Mutations in a minibinder against a carrier domain-containing protein

A leucine with acidic neighbours marked the binding site on the target, a carrier domain-containing protein from Hyphomicrobiales. All structures and outcomes described here were computed, and none was measured.

Target sequence: MGDLNADEAVLVKRLVEIIATEGLVHPQRLDPGASLEADLGLSLDDLTLIGNAVEREFDCDMVPDDEMEACRSVRQLVDLIVGRIAAKSASEPSQGGGFGKPPG

Starting minibinder, 94 residues: LVNLKVNFDALSHHQRPIALKIIWQIFKLAKIIKIYERRIERLKEIIEEIKKGAGGGSKEGKETIKTLENMIKQYRERMAENKYKIKKLMALVN

Co-folded model of the target and the binder:
Amino acid sequence: MGDLNADEAVLVKRLVEIIATEGLVHPQRLDPGASLEADLGLSLDDLTLIGNAVEREFDCDMVPDDEMEACRSVRQLVDLIVGRIAAKSASEPSQGGGFGKPPG
Amino acid sequence: LVNLKVNFDALSHHQRPIALKIIWQIFKLAKIIKIYERRIERLKEIIEEIKKGAGGGSKEGKETIKTLENMIKQYRERMAENKYKIKKLMALVN
């Protein structure tokens, strides 16, 4: 049961792939409720690498390491990153002579 | 490994924030290289423990060692990419 639209589902899937690649975990282990440290063994270094990969792929400023370190579960980490990418998208498309981003 | 020679006094008021962002990126890339170095060191230790221990002769142990060795190779490639990016960014600010 997801509230995600198709674009968000694609983004979340890509983020799971990034987390799996940089964090050295199988994507199937990245359940939303899985604990980043206790269940998946993700370290502070892993979170830094994940943040860097997200910045590179989505050309966005990543949240500081301490905010990423405060995430305890896969869901929290994904939500933080999605929120960061969404904030970037909202700030970019406000300019448009007829092609501006529609509200909400 | 990072040798910055930035002359902030020579930068215009508009150029200083840009230079600071580039410098911050250089340090972040260098931090990531150090993380890969630490990760490689830990992986080497784990590989050696697997080779010494009861698991080193098992099929699972050998497969794990191969996976860890591949990750080390990948990290070295990523480190080379980051070193190249640092070189490019340093040319922008030095």

That leucine, target Leu49, lay against Ile32, Ile35, Tyr36 and Arg39 on the binder's first helix, while the second helix reached target Glu22, Leu24 and Arg56. Each variant was made from, and compared with, the best design so far, called the baseline.

Arg78Tyr replaced a second-helix arginine that formed a salt bridge with target Glu22. Predicted binding held steady versus the baseline, and the mutation was not kept. The tyrosine rested against target Arg56, so new packing may have offset the lost charge pair.

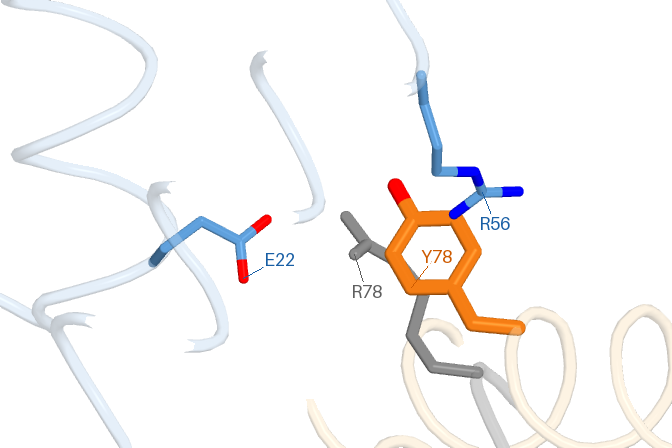
Arg78Tyr, with the old side chain in gray, the new one in orange, and target Glu22 and Arg56 in blue. Throughout, dashed lines are the polar contacts of just the one model drawn; the text follows the consensus of the predictions, so the two can differ.

Leu29His changed a first-helix residue with no persistent target contact. On this prediction, the mutation would make binding stronger, and it entered the baseline. The histidine had no persistent contact either, and binder Ile32 lost its packing against target Leu49, so the contacts did not explain the gain.

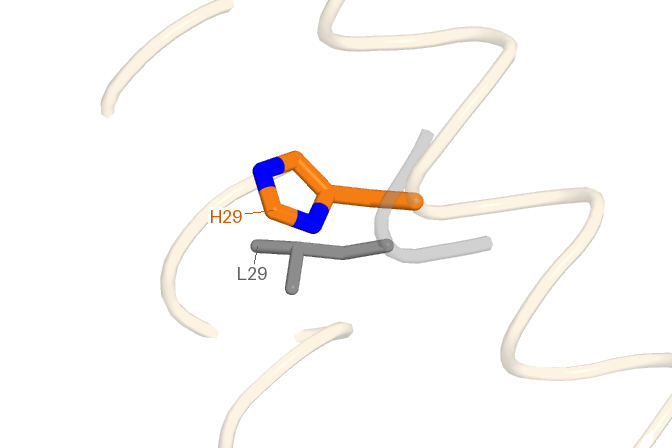
Leu29His, with no target residue near enough to draw.

Lys31His/Arg39Lys altered two basic residues of the first helix. Lys31 had touched target Thr48 and paired with Asp65; Arg39 had paired with target Asp46, hydrogen-bonded to the Glu22 backbone and lain against Leu24 and Leu49. With both mutations present, the binder's modelled hold loosened greatly, and the baseline stood. His31 only grazed Thr48, while Lys39 kept Asp46 and Leu49 but lost Glu22 and Leu24. Lysine probably lacked arginine's reach, although the missing Asp65 salt bridge could also have contributed.

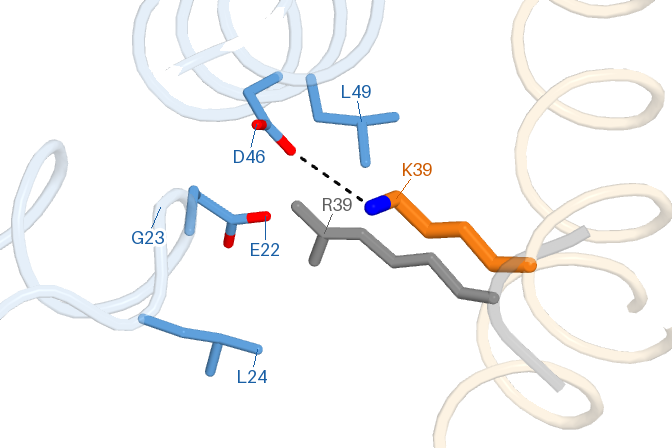
Arg39Lys beside target Glu22, Gly23, Leu24, Asp46 and Leu49.

Lys21Arg/Ile35Trp changed a first-helix lysine that brushed target Asp61 and an isoleucine seated against target Asp45, Thr48 and Leu49. The pair severely hurt predicted binding and was set aside. The variant could not be placed reliably on the target. Tryptophan may have been too bulky for the isoleucine's seat, but its effect was not isolated.

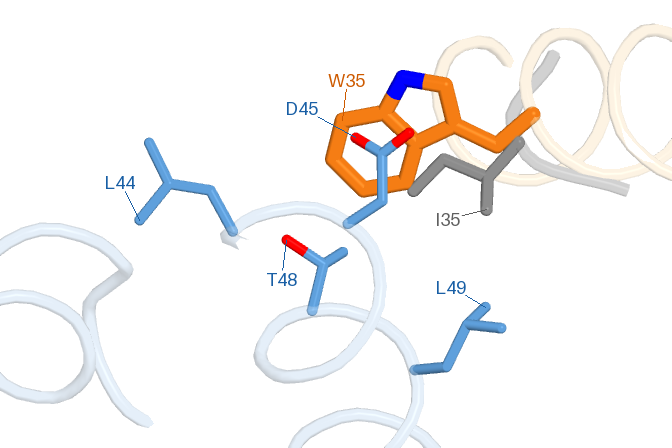
Ile35Trp, overlaid on the baseline pose, with target Leu44, Asp45, Thr48 and Leu49.

Lys28Gln/Ile32Ala replaced a first-helix lysine that paired with target Glu55 and touched Met62, along with an isoleucine that touched target Asn52. In the modelled complex this was an affinity-enhancing change, and both mutations were carried forward. Gln28 kept Met62 and hydrogen-bonded to target Asp65, and Ala32 still met Asn52. Hydrogen bonds also appeared from binder His29, Tyr36 and Asn82 to target Glu55, Glu22 and Asn52, respectively. The smaller alanine may have let the helices settle closer to the target, though neither mutation could be credited alone.

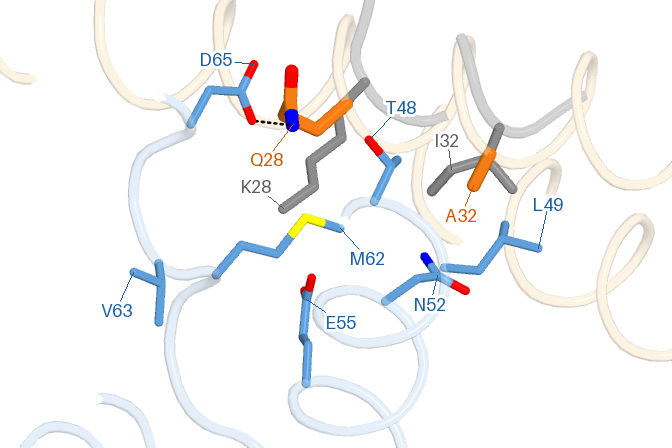
Lys28Gln/Ile32Ala among target residues including Asn52, Glu55, Met62 and Asp65.

Ile35Gln/Tyr36Asn put amides at adjacent first-helix positions. Ile35 had contacted target Asp45, Thr48 and Leu49, and Tyr36 had leaned on Leu49 while hydrogen-bonding to target Glu22. In predicted binding, the variant was far inferior to the baseline and was dropped. No dependable bound arrangement emerged, possibly because the amides offered Leu49 too little nonpolar surface.

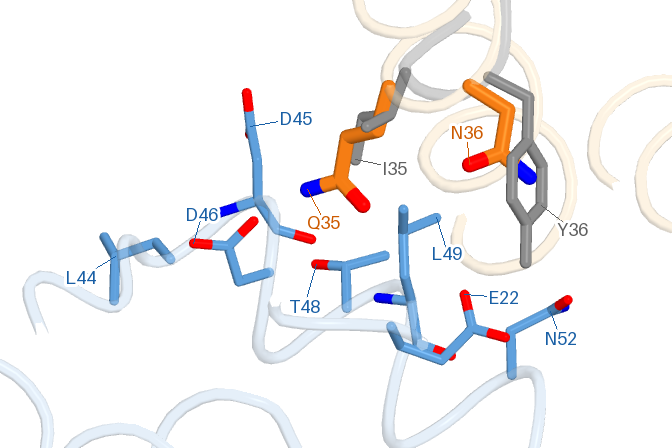
Ile35Gln/Tyr36Asn, overlaid on the baseline pose, with target residues including Glu22, Asp45, Thr48 and Leu49.

Ile35Lys placed a positive charge where isoleucine met target Asp45, Thr48 and Leu49. Computed binding deteriorated sharply versus the baseline, which was retained. The lysine touched the same residues and added a salt bridge to Asp45 and a hydrogen bond to Thr48. However, binder His29 lost its hydrogen bond to target Glu55, and binder Lys31 and Arg39 no longer packed against Thr48 and Leu24, respectively. The new polar bonds apparently could not replace the fit of a compact hydrophobic side chain.

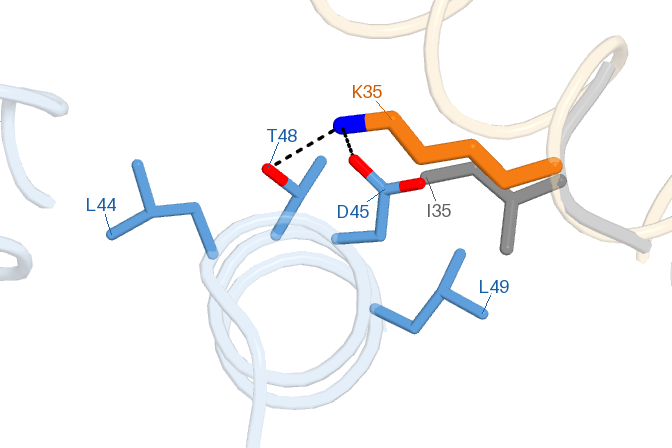
Ile35Lys beside target Leu44, Asp45, Thr48 and Leu49.

Pro17Ile removed a first-helix proline that made no lasting contact with the target. By this prediction, binding would be no different, so the proline stayed. The isoleucine also remained off the interface, and a new hydrogen bond from binder Lys31 to target Thr48 brought no evident benefit.

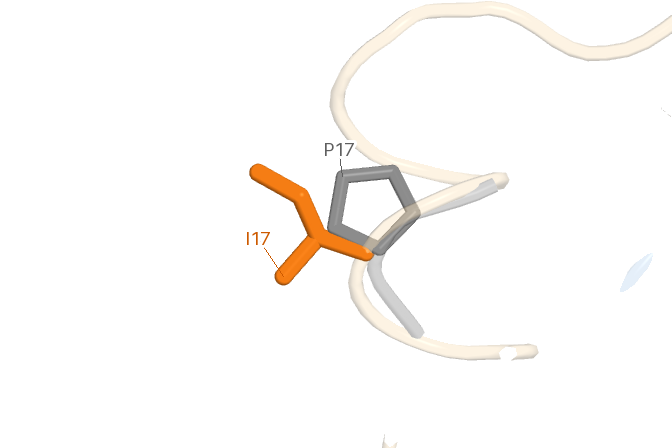
Pro17Ile, with the old binder overlaid on the new pose and no target residue near enough to draw.

Leu43Phe/Arg78Tyr changed a first-helix leucine without a stable target contact and the second-helix arginine, which paired with target Glu22 but also lay against the like-charged target Arg56. With both present, the binder's predicted hold tightened, and this variant became the baseline. Phe43 grazed target Leu24, and Tyr78 packed against Arg56. Binder Lys31 gained a hydrogen bond to target Thr48, while binder Glu81 lost its salt bridge to Arg56. Relief of charge repulsion may have helped, but Arg78Tyr alone had been neutral in the starting design, suggesting a role for Phe43 or the intervening mutations.

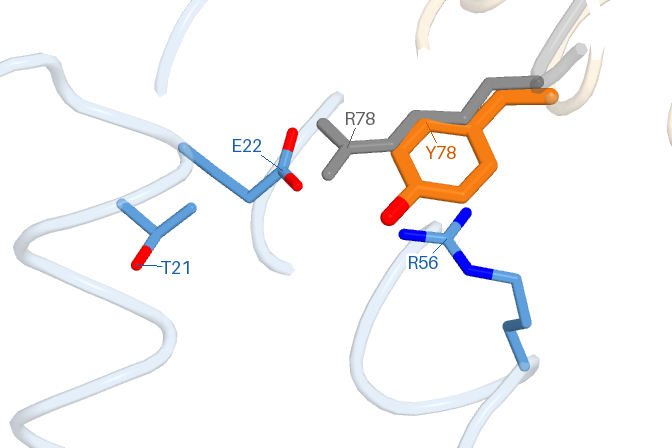
Arg78Tyr beside target Thr21, Glu22 and Arg56.

Ile35Asn/Asn82Tyr replaced the isoleucine on target Asp45, Thr48 and Leu49 and a second-helix asparagine hydrogen-bonded to target Asn52. The combination badly hurt modelled binding and was not kept. Asn35 no longer met Asp45, Tyr82 bonded to target Glu55 instead, and binder Tyr36 gained a bond to target Arg56. Binder Trp24 left target Val63, and the hydrogen bonds from binder Gln28 to Asp65 and Lys31 to Thr48 disappeared. Either mutation could have shifted the binder enough to cause these scattered losses.

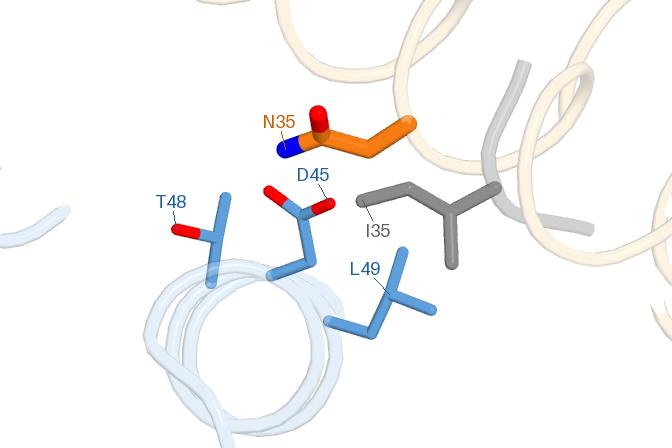
Ile35Asn beside target Asp45, Thr48 and Leu49.

Arg39Val/Asn82Asp changed the arginine spanning target Glu22, Leu24, Asp46 and Leu49, together with the asparagine bonded to target Asn52. For the computed complex this was a strongly affinity-reducing change, and the baseline remained. Val39 made no lasting target contact, whereas Asp82 preserved the Asn52 bond and binder Tyr36 gained one to target Arg56. The missing arginine therefore seemed the likelier cause.

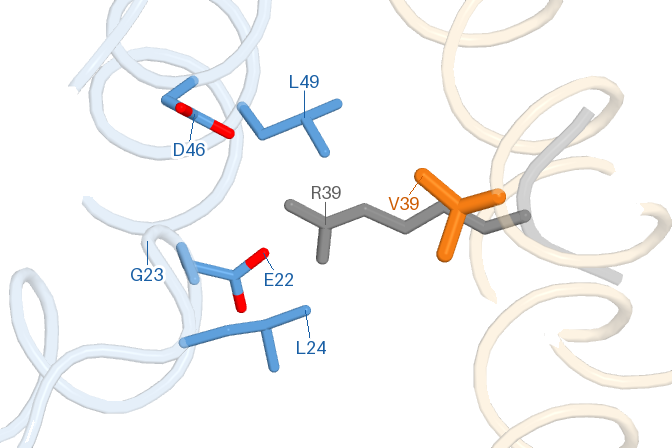
Arg39Val beside target Glu22, Gly23, Leu24, Asp46 and Leu49.

Gln25Phe/Arg39Met replaced a first-helix glutamine resting on target Met62 and the same arginine, with its mix of polar and nonpolar contacts. In expected binding, the variant fell far below the baseline and was discarded. Phe25 lay against target Asp61, Met39 retained only target Leu24, and binder Phe43 also settled onto that leucine. Binder His29 and Glu81 lost their packing against target Met62 and Arg56. Methionine could not supply arginine's salt bridge or backbone hydrogen bond, which probably mattered, though Phe25 was not tested separately.

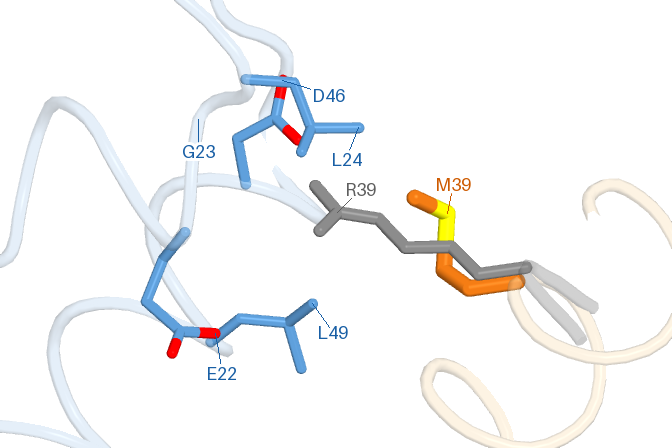
Arg39Met beside target Glu22, Gly23, Leu24, Asp46 and Leu49.

Arg39Val alone shortened the side chain that reached target Glu22, Leu24, Asp46 and Leu49. Predicted binding deteriorated steeply versus the baseline, so arginine stayed. Valine kept none of those contacts, and binder His29 parted from target Met62. This mutation was thus sufficient for a large loss without Asn82Asp, presumably because valine had neither the length nor the charge.

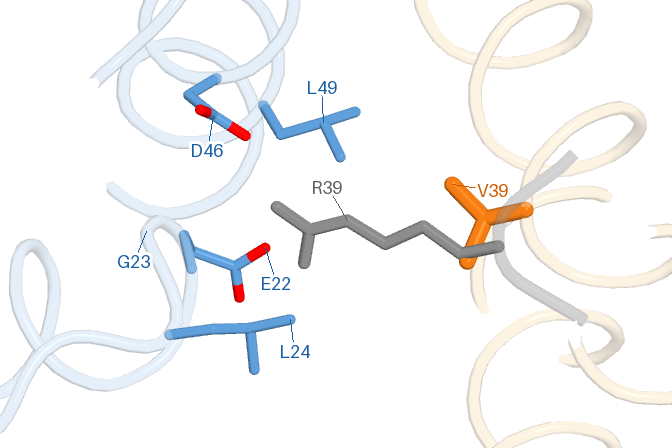
Arg39Val as a single mutation, with target Glu22, Gly23, Leu24, Asp46 and Leu49.

Lys88Glu reversed the charge of a second-helix residue with no regular target partner. On this prediction, binding would be unchanged, and the mutation was left out. The glutamate found no partner either, suggesting that charge mattered little here.

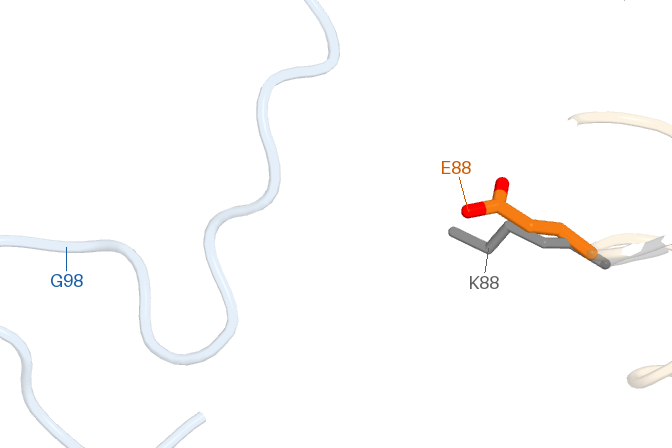
Lys88Glu with target Gly98.

Glu81Phe replaced a second-helix glutamate that lay against target Arg56. With phenylalanine present, the binder's modelled grip stayed about the same, and the baseline was kept. The ring also packed against Arg56. Because the salt bridge there had already gone, the exchange probably traded one modest contact for another.

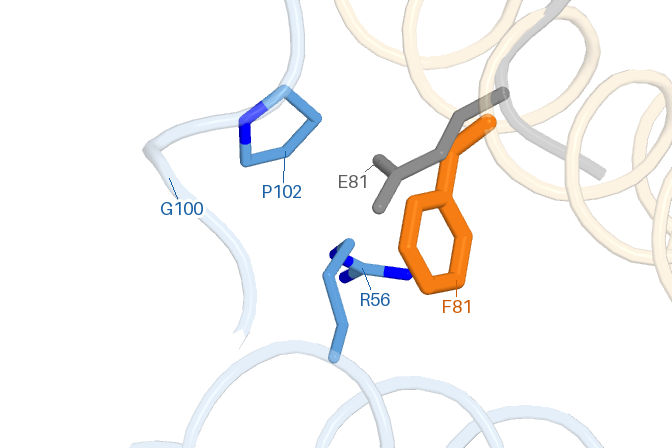
Glu81Phe with target Arg56, Gly100 and Pro102.

Leu89Lys added a charge at a second-helix position lacking any sustained target contact. It did not appreciably change predicted binding and was not adopted. The lysine only skimmed target Glu55, apparently too loosely to form a useful salt bridge.

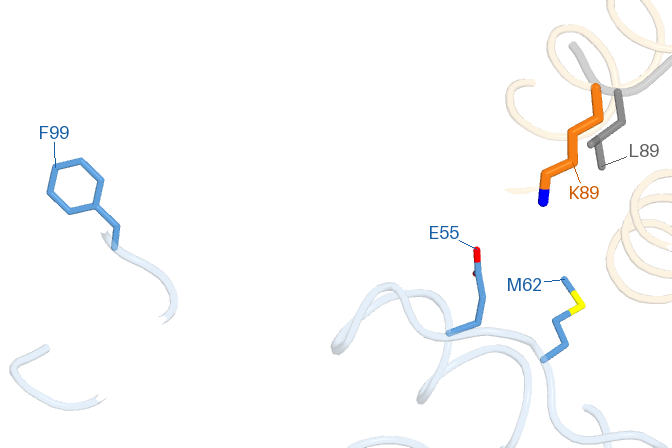
Leu89Lys with target Glu55, Met62 and Phe99.

Ile35Tyr/Asn82Tyr substituted tyrosines for the isoleucine on target Asp45, Thr48 and Leu49 and the asparagine bonded to target Asn52. The change was predicted to reduce affinity greatly and was rejected. The binder's placement was too uncertain to assign contacts. Crowding at position 35 was plausible, but an effect of Tyr82 could not be excluded.

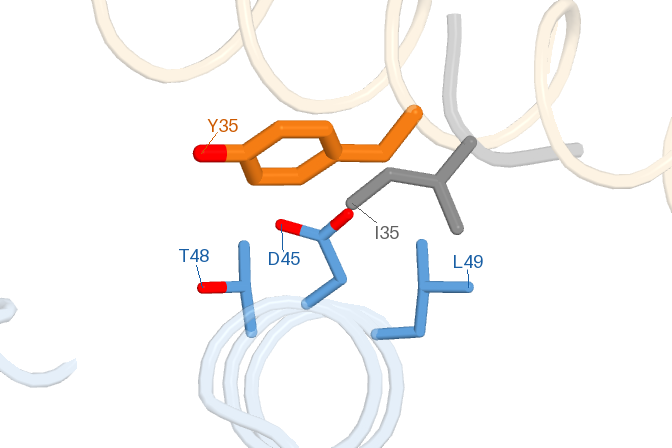
Ile35Tyr beside target Asp45, Thr48 and Leu49.

The best design overall carried Lys28Gln/Leu29His/Ile32Ala/Leu43Phe/Arg78Tyr. Its predicted binding was far better than that of the start, and its interface was modelled with confidence.

Final sequence: LVNLKVNFDALSHHQRPIALKIIWQIFQHAKAIKIYERRIERFKEIIEEIKKGAGGGSKEGKETIKTLENMIKQYREYMAENKYKIKKLMALVN

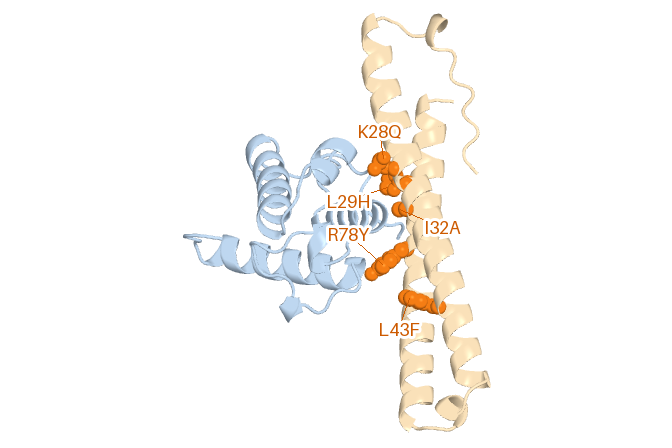
The final complex, with the target in pale blue, the binder in pale orange and side chains differing from the start as orange spheres.

Taken together, the predictions favored a binder anchored around target Leu49 by Ile35 and Arg39. Position 35 suited a compact, branched hydrophobic side chain. Position 39 suited arginine, which could lie along target Leu24 and Leu49 while engaging Asp46 and the Glu22 backbone. Around this core, binder Lys31 and Arg38 paired with target Asp65 and Asp45, Tyr36 and Asn82 hydrogen-bonded to target Glu22 and Asn52, and Trp24 covered the target loop from Met62 to Pro64, although their individual contributions were not tested.

The predictions also favored histidine at binder position 29, glutamine at 28 together with a small alanine at 32, and aromatic residues at 43 and 78 as a pair. They were indifferent to the mutations tried at 17, 81, 88 and 89. They argued against bulky aromatic, amide or lysine side chains at 35, and against any tested replacement of Arg39, even in a variant that kept the positive charge there.